The starting design is a 118-residue nanobody that finds no well-defined position on its target, an SCP2 domain-containing protein from Agaricales. All structures and changes in binding described here are predicted, not measured.

Target sequence: MADDLKVAGFKSSELIALLGAAFKSYSPAEKTSQIKKTNGVFEIVIKNPKGPSPAAQEAIWTIDLKKAGKVTKGKAPTGTKADVTITMDDETFMDLASGKLNGQKAFMTGKLKTKGNIMLATKLDGVLKGTKSKL

Starting nanobody: EVQLLESGGGEVQPGGSLRLSCAASGFTVSDYRMHWYRQAPGKQREWVSTILPVGITFYAESVKGRFTISRDNAKNTLYLQMSSLRAEDTAVYYCARDKGFFGGDFVWGQGTLVTVKP

Modelled complex:
């Protein structure tokens, strides 16, 4: 279950899989709280230009904090529209996760790109912080 | 009130070891992204290591294999175990907390001095 979010060649997928596992462990009340705080659907597009094929050079996940309260692999499913698409290299994602790179600087320098609701993109920190430590 | 208090700094010979501690109050260490930074005389503060709420750790290339970040949730304390110390590791070491990607809102400790003498 957790491993279905992992993608070979993308270090970011390990963190995303932990986020997905955390959402599965939330009670209905906790999911409702997270949805109320965020009320948005994120598409996360991670690039790896060193991948051996075009399919290995991109991975996409959807974080649905509008209705479902879950993380899925791929673009938003039919009937669900992404409110924001956030695109960056795998290395950039890991640098942001570690704090080596500041998110505002990443946006200003083009390392992090957004399409859609940019105000929603700034809520991603809260989403990542809310991860439960144990299932 | 949110506070961070570093300790464990001191004088050490090259090749020696020290463990730094960062006692946290006003929040739970395991709920936040936690860092160690350092600042050598005349230089800008530089990132050293990070631990995420989920336990994943990151290290600057200059310290990989020599330093280990950890935490003790029962004591609400962050640690930096330093080994194989070099003269270039001489710095004031700071622990810090932040919100993540975009949040900023860093909370800093006052720092603890590590001096590696030849």
């Amino acid at each position: 279950m957790a491993d279905d979010l992992k993608v070979a060649g993308f270090k970011s997928s390990e963190l995303i899989a932990l986020l997905g596992a955390a959402f599965k462990s939330y009670s209905p009340a906790e999911k409702t709280s997270q949805i109320k705080k965020t009320n948005g659907v994120f598409e996360i597009v991670i690039k790896n230009p060193k991948g051996p094929s075009p399919a290995a050079q991109e991975a996409i996940w959807t974080i649905d904090l509008k209705k479902a309260g879950k993380v899925t692999k791929g673009k938003a499913p039919t009937g669900t529209k992404a409110d924001v698409t956030i695109t960056m290299d795998d290395e950039t994602f890991m640098d942001l996760a570690s704090g080596k790179l500041n998110g505002q600087k990443a946006f200003m320098t083009g390392k992090l790109k957004t399409k859609g609701n940019i105000m929603l993109a700034t809520k991603l920190d809260g989403v990542l912080k809310g991860t439960k430590s144990k299932l | 009130e949110v506070q961070l208090l570093e300790s464990g700094g001191g004088e050490v010979q090259p090749g020696g070891s020290l463990r730094l501690s960062c006692a946290a109050s006003g929040f739970t260490v395991s709920d936040y992204r936690m860092h160690w930074y350092r600042q050598a005389p005349g230089k800008q503060r530089e990132w050293v290591s990070t631990i995420l709420p989920v336990g994943i750790t990151f290290y600057a290339e200059s310290v990989k294999g020599r330093f280990t970040i950890s935490r003790d949730n029962a004591k609400n304390t962050l640690y930096l175990q330093m080994s194989s110390l070099r003269a270039e590791d001489t710095a004031v070491y700071y622990c810090a907390r932040d919100k993540g990607f975009f949040g900023g809102d860093f909370v800093w400790g006052q720092g603890t001095l590590v001096t590696v003498k030849p």

Residues are numbered sequentially along each chain, not by an antibody convention, and CDR1 to CDR3 are the nanobody's binding loops. Each trial mutates the baseline, the best design so far, and is judged against it.

## Trial 1: Positions 101 and 102

CDR3 receives threonine in place of Phe101 and leucine in place of Phe102. With the starting placement uncertain, neither ring has an identifiable partner. Predicted affinity is lower, and the mutations are dropped. The variant also lacks a reliable position, so contacts cannot explain the loss.

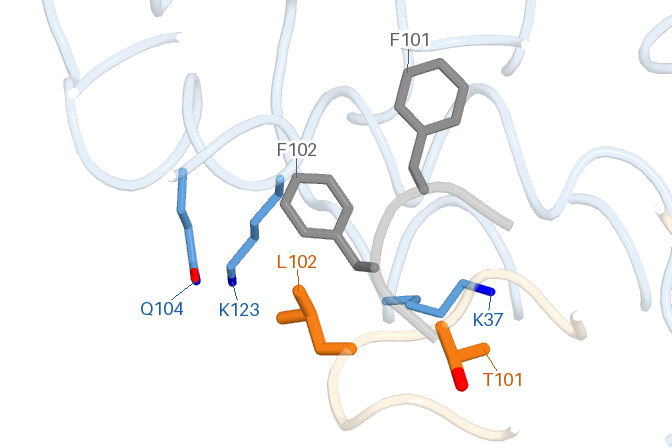
Threonine and leucine in place of Phe101 and Phe102, with old side chains (gray) overlaid on the new (orange) near target Lys37, Gln104 and Lys123 (blue). Dashes in these pictures mark polar contacts in a single prediction; the text follows the consensus of the predictions, so the two can differ.

## Trial 2: Positions 52 and 101

This trial puts methionine in place of Leu52 in CDR2 and asparagine in place of Phe101. The modelled interaction gets weaker, and no clear binding mode emerges. The starting design remains the baseline.

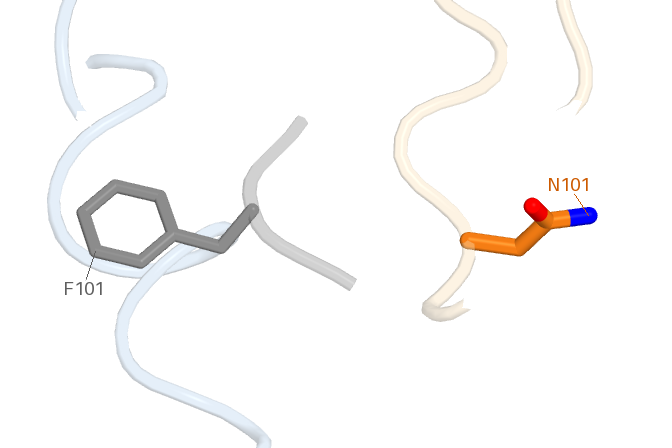
Asparagine in place of Phe101, in an overlay with no target residue close enough to draw.

## Trial 3: Positions 33 and 100

Glutamine in place of Arg33 removes a charge from CDR1, while proline in place of Gly100 restricts the CDR3 backbone. The pair is predicted to weaken binding and is discarded. Placement stays uncertain, leaving the cause open.

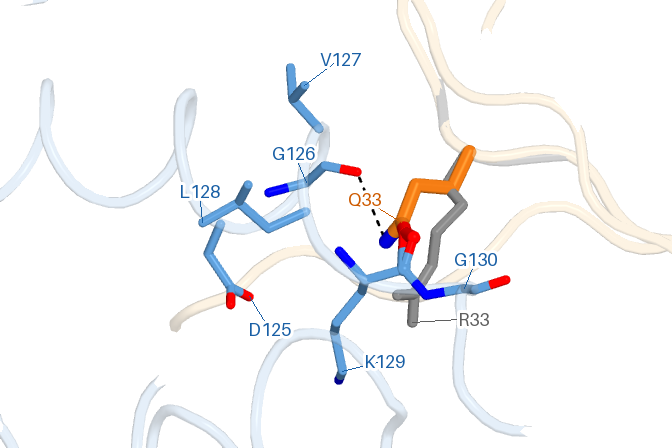
Glutamine in place of Arg33, overlaid beside target residues Asp125 to Gly130.

## Trial 4: Positions 33 and 101

With phenylalanine in place of Arg33 and asparagine in place of Phe101, CDR1 gains a ring and CDR3 loses one. Predicted affinity is lower, again without a dependable interface to interpret. The baseline stands.

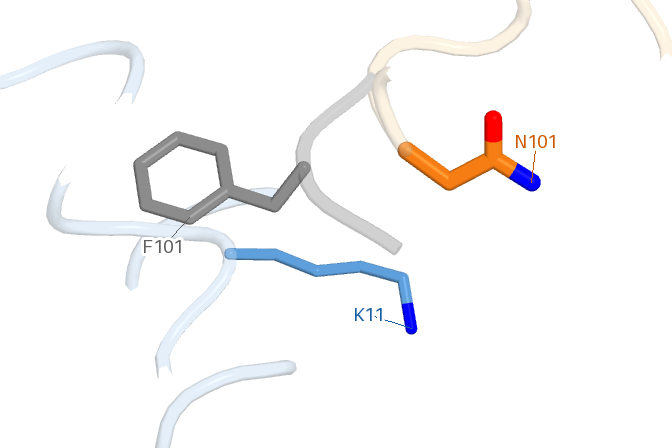
Asparagine in place of Phe101, overlaid near target Lys11.

## Trial 5: Positions 50 and 102

Serine in place of Thr50 trims a methyl group from CDR2, and glutamine in place of Phe102 makes CDR3 more polar. The modelled interaction gets weaker, and the nanobody still has no settled site. Neither mutation is kept.

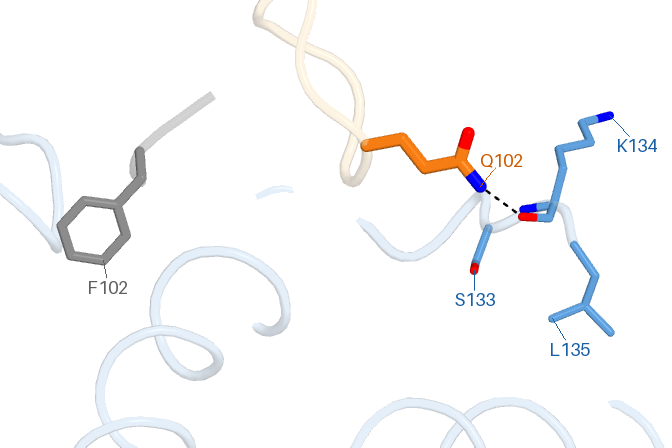
Glutamine in place of Phe102, overlaid near target Ser133, Lys134 and Leu135.

## Trial 6: Positions 99 and 100

CDR3 takes valine in place of Lys99 and serine in place of Gly100. Predicted affinity is far higher, and this variant becomes the baseline.

The nanobody now has a defined position. Its Val99 backbone hydrogen-bonds to target Lys129, and its Ser100 to target Asp125, whose carboxylate is a natural partner for a hydroxyl. Replacing glycine and adding a branched valine may also steady the loop, and losing lysine may ease repulsion from target Lys129. The share owed to each mutation is unknown.

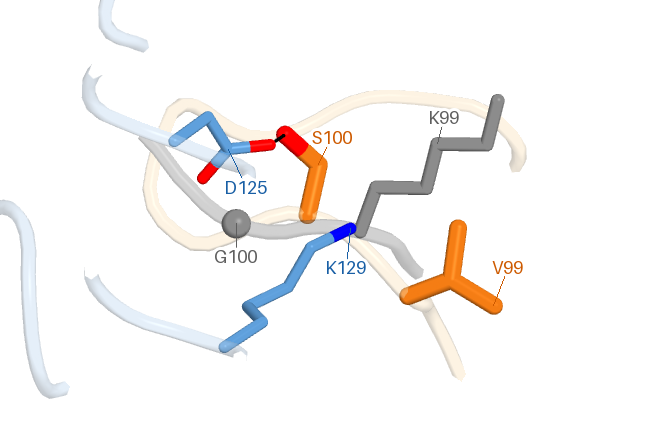
Valine and serine in place of Lys99 and Gly100, with target Asp125 and Lys129.

## Trial 7: Positions 53 and 102

The mutations are alanine in place of Pro53 and valine in place of Phe102. The CDR2 proline rests against target Lys134. The phenylalanine lies among target Leu96, Gly103, Leu112, Leu124 and Asp125, and its backbone hydrogen-bonds to that glycine and aspartate.

The change is predicted to destabilize the complex greatly and is rejected. The defined placement disappears, perhaps because valine cannot fill the ring's space, alanine loosens CDR2, or both.

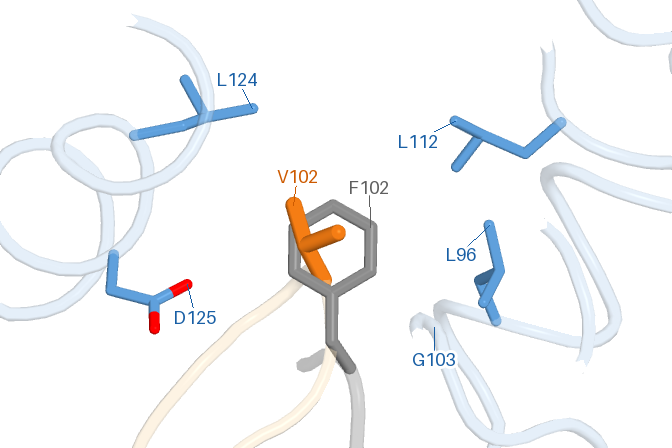
Valine in place of Phe102, with target Leu96, Gly103, Leu112, Leu124 and Asp125.

## Trial 8: Positions 101 and 102

Tyrosine goes in place of both Phe101 and Phe102, adding a hydroxyl to each ring. Phe101 touches target Phe93, Leu96, Ala97 and Leu128, and its backbone bonds to target Asp125. Phe102 occupies the leucine-rich patch just described. The pair is predicted to strengthen binding greatly and joins the baseline.

Tyr101 keeps those partners except Phe93, adds packing against target Lys129 and Leu135, and hydrogen-bonds to the latter's backbone. Its own backbone now pairs with that of target Gly103. Tyr102 lies against target Gly103, Gln104 and Thr122, bonding to Gln104 backbone to backbone. The hydroxyls probably favor a rearranged loop that combines aromatic packing with additional polar contacts, though neither tyrosine is tested alone.

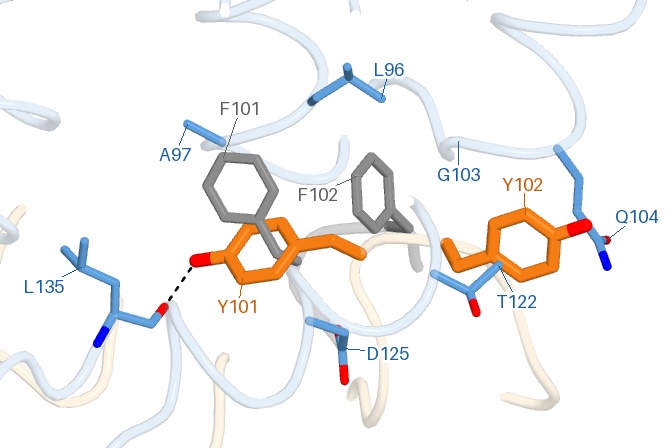
Tyrosines in place of Phe101 and Phe102, with target Leu96, Ala97, Gly103, Gln104, Thr122, Asp125 and Leu135.

## Trial 9: Positions 54 and 102

Serine in place of Val54 accompanies phenylalanine in place of Tyr102. Val54, in CDR2, leans on target Lys134 and shares a backbone hydrogen bond with it, while Tyr102 meets target Gly103, Gln104 and Thr122. The modelled interaction gets much weaker, so the baseline is unchanged.

Ser54 preserves both of valine's contacts. Phe102 touches target Gly103 and Asp125 but loses the bond to target Gln104. This suggests that the tyrosine hydroxyl helps position the loop, although serine may also carry a cost.

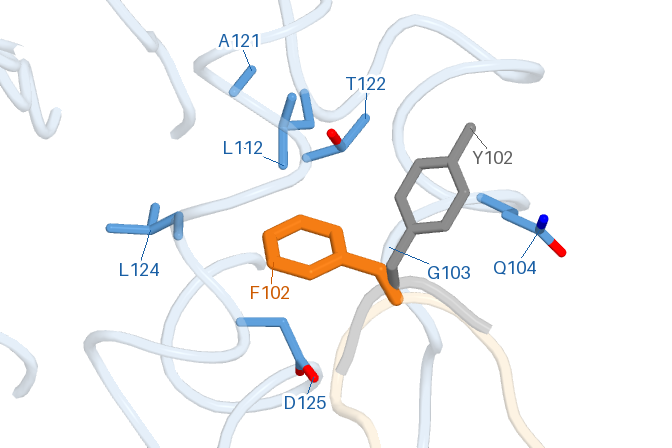
Phenylalanine in place of Tyr102, with target residues including Gly103, Gln104, Thr122 and Asp125.

## Trial 10: Positions 54 and 101

Serine in place of Val54 is now paired with phenylalanine in place of Tyr101. The valine contacts target Lys134, and the tyrosine reaches from target Leu96 to Leu135. Predicted affinity is far lower, and the variant is set aside.

Ser54 again holds target Lys134. Phe101 retains its backbone bonds but loses target Ala97, Lys129 and Leu135, and binder Val99 loses its bond to target Lys129. New packing, by binder Pro53 on target Leu135 and binder Tyr102 on target Leu112 and Ala121, does not compensate. The missing hydroxyl is a plausible cause, but Ser54 could contribute both here and in the previous trial.

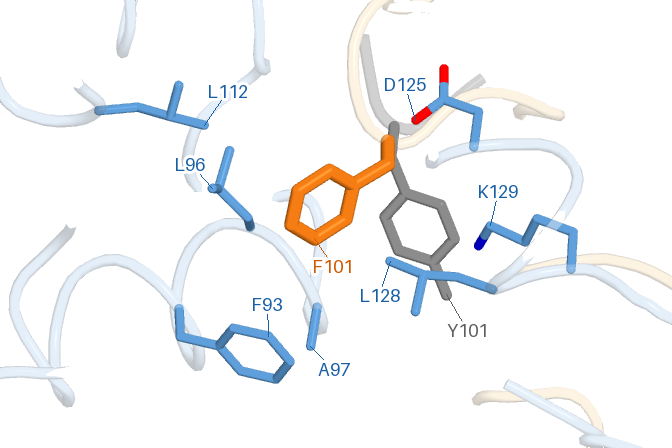
Phenylalanine in place of Tyr101, with target residues including Leu96, Asp125, Leu128 and Lys129.

## Trial 11: Positions 33 and 101

The nanobody receives phenylalanine in place of Arg33 and arginine in place of Tyr101. Arg33 hydrogen-bonds to the backbone of target Leu96 and Ala97 and touches target Ser98. Tyr101 lies against the same leucine and alanine.

These mutations are predicted to destabilize the complex severely and are not kept. No reliable placement remains. Phenylalanine cannot donate arginine's hydrogen bonds, and a charge at 101 probably suits the largely nonpolar patch poorly.

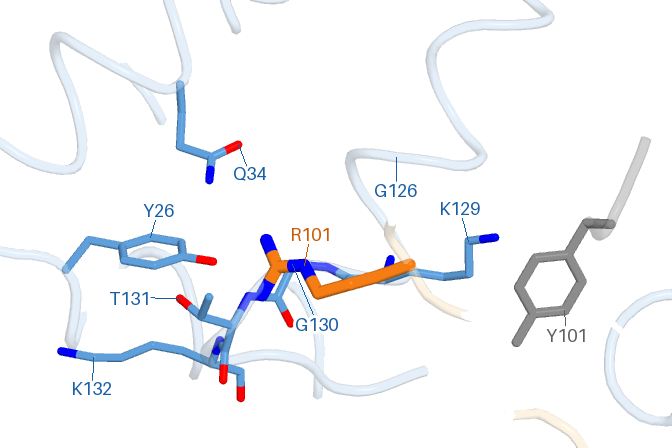
Arginine in place of Tyr101, overlaid on the baseline pose, with target Tyr26, Gln34, Gly126 and Lys129 to Lys132.

## Trial 12: Positions 33 and 100

Histidine in place of Arg33 and lysine in place of Ser100 alter two hydrogen-bonding residues. The arginine engages the target backbone at Leu96 and Ala97, and the serine engages target Asp125. Predicted affinity is much lower, and the baseline stays.

The binding mode again becomes uncertain. Histidine may be too short to reach, and lysine, despite a charge complementary to aspartate, may be too long for serine's space.

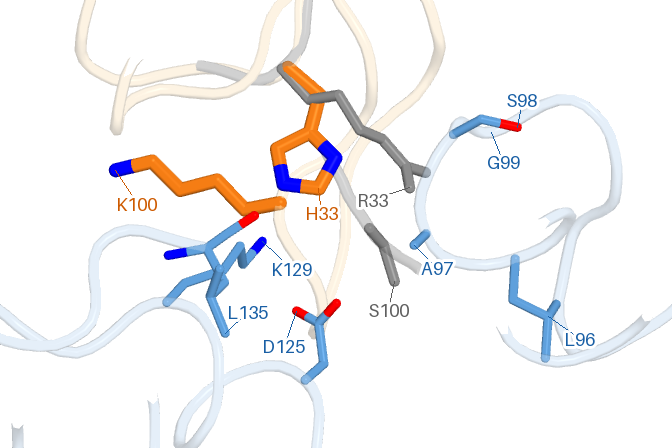
Histidine and lysine in place of Arg33 and Ser100, overlaid on the baseline pose, with target residues including Leu96, Ala97 and Asp125.

## Trial 13: Positions 52 and 103

This trial puts methionine in place of Leu52 and glutamine in place of the binder's Gly103. The leucine only grazes target Ala97 and Leu135, as the glycine does target Asn102 and Gln104. Predicted affinity is essentially unchanged, so the baseline is retained.

Met52 packs more fully against the same partners, while Gln103 remains peripheral. Both positions seem to have some latitude, unless opposing effects cancel.

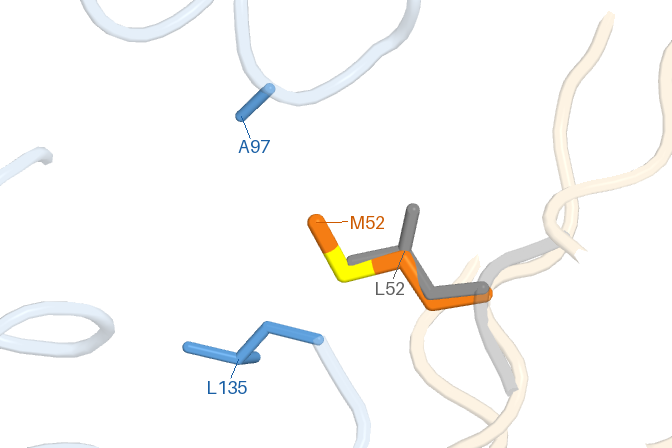
Methionine in place of Leu52, with target Ala97 and Leu135.

## Trial 14: Positions 52 and 102

Serine goes in place of Leu52, which brushes target Ala97 and Leu135, and leucine in place of Tyr102, which covers target Gly103, Gln104 and Thr122. The pair is predicted to weaken binding sharply and is discarded.

Ser52 only skims target Leu135. Leu102 keeps the backbone bond to target Gln104 but packs against target Thr122 and Asp125. Binder His35, Ile56 and Tyr101 gain packing on target Gly99, Leu18 and Asp125, respectively. These gains apparently cannot offset losing the ring, the nonpolar bulk at 52, or both.

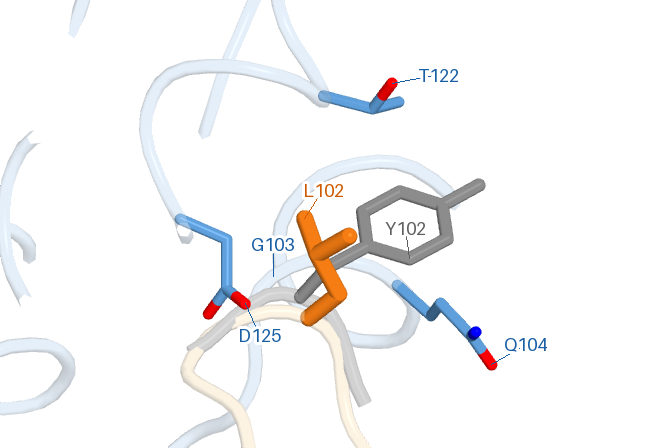
Leucine in place of Tyr102, with target Gly103, Gln104, Thr122 and Asp125.

## Trial 15: Positions 54 and 103

The mutations are methionine in place of Val54 and asparagine in place of binder Gly103. The valine holds target Lys134, and the glycine lightly touches target Asn102 and Gln104. The modelled interaction gets far weaker, and neither is carried forward.

Met54 contacts target Leu18 and gives up both the packing and the backbone bond with target Lys134. Asn103 only grazes target Gln104. The longer methionine may draw CDR2 away from the target's tail, although losing glycine could also strain CDR3.

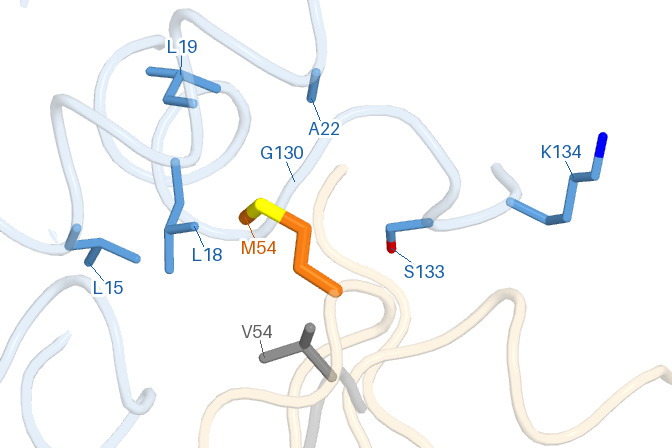
Methionine in place of Val54, with target residues including Leu15, Leu18 and Lys134.

## The resulting design

The best design comes from trial 8 and has far higher predicted affinity than the start. It carries valine in place of Lys99, serine in place of Gly100, and tyrosines in place of Phe101 and Phe102.

Final nanobody: EVQLLESGGGEVQPGGSLRLSCAASGFTVSDYRMHWYRQAPGKQREWVSTILPVGITFYAESVKGRFTISRDNAKNTLYLQMSSLRAEDTAVYYCARDVSYYGGDFVWGQGTLVTVKP

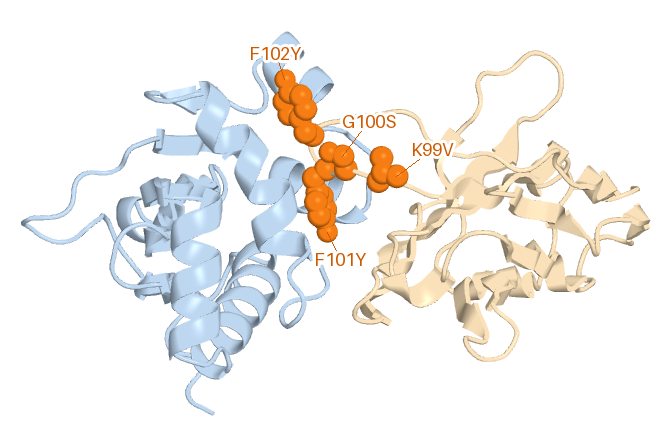
The final complex, with the target pale blue, the nanobody pale orange and the mutated side chains as orange spheres.

The predictions favor a CDR3 that combines packing with backbone hydrogen bonds: a compact, uncharged residue at 99, a small hydroxyl at 100 facing target Asp125, and tyrosines at 101 and 102. The first tyrosine links a nonpolar patch to the target's terminal Leu135, and the second lies along target Gly103 and Gln104.

Around this core, they favor a long hydrogen-bond donor, arginine, at 33, and binder Pro53 and Val54 against target Lys134. Binder Trp47, Thr50 and Phe58 surround target Ser98, but are not varied in this binding mode. Because the mutations come in pairs, individual warnings are tentative. The changes to avoid, as predicted, are replacing either tyrosine or Arg33, putting a long side chain at 100, and making position 54 polar or longer.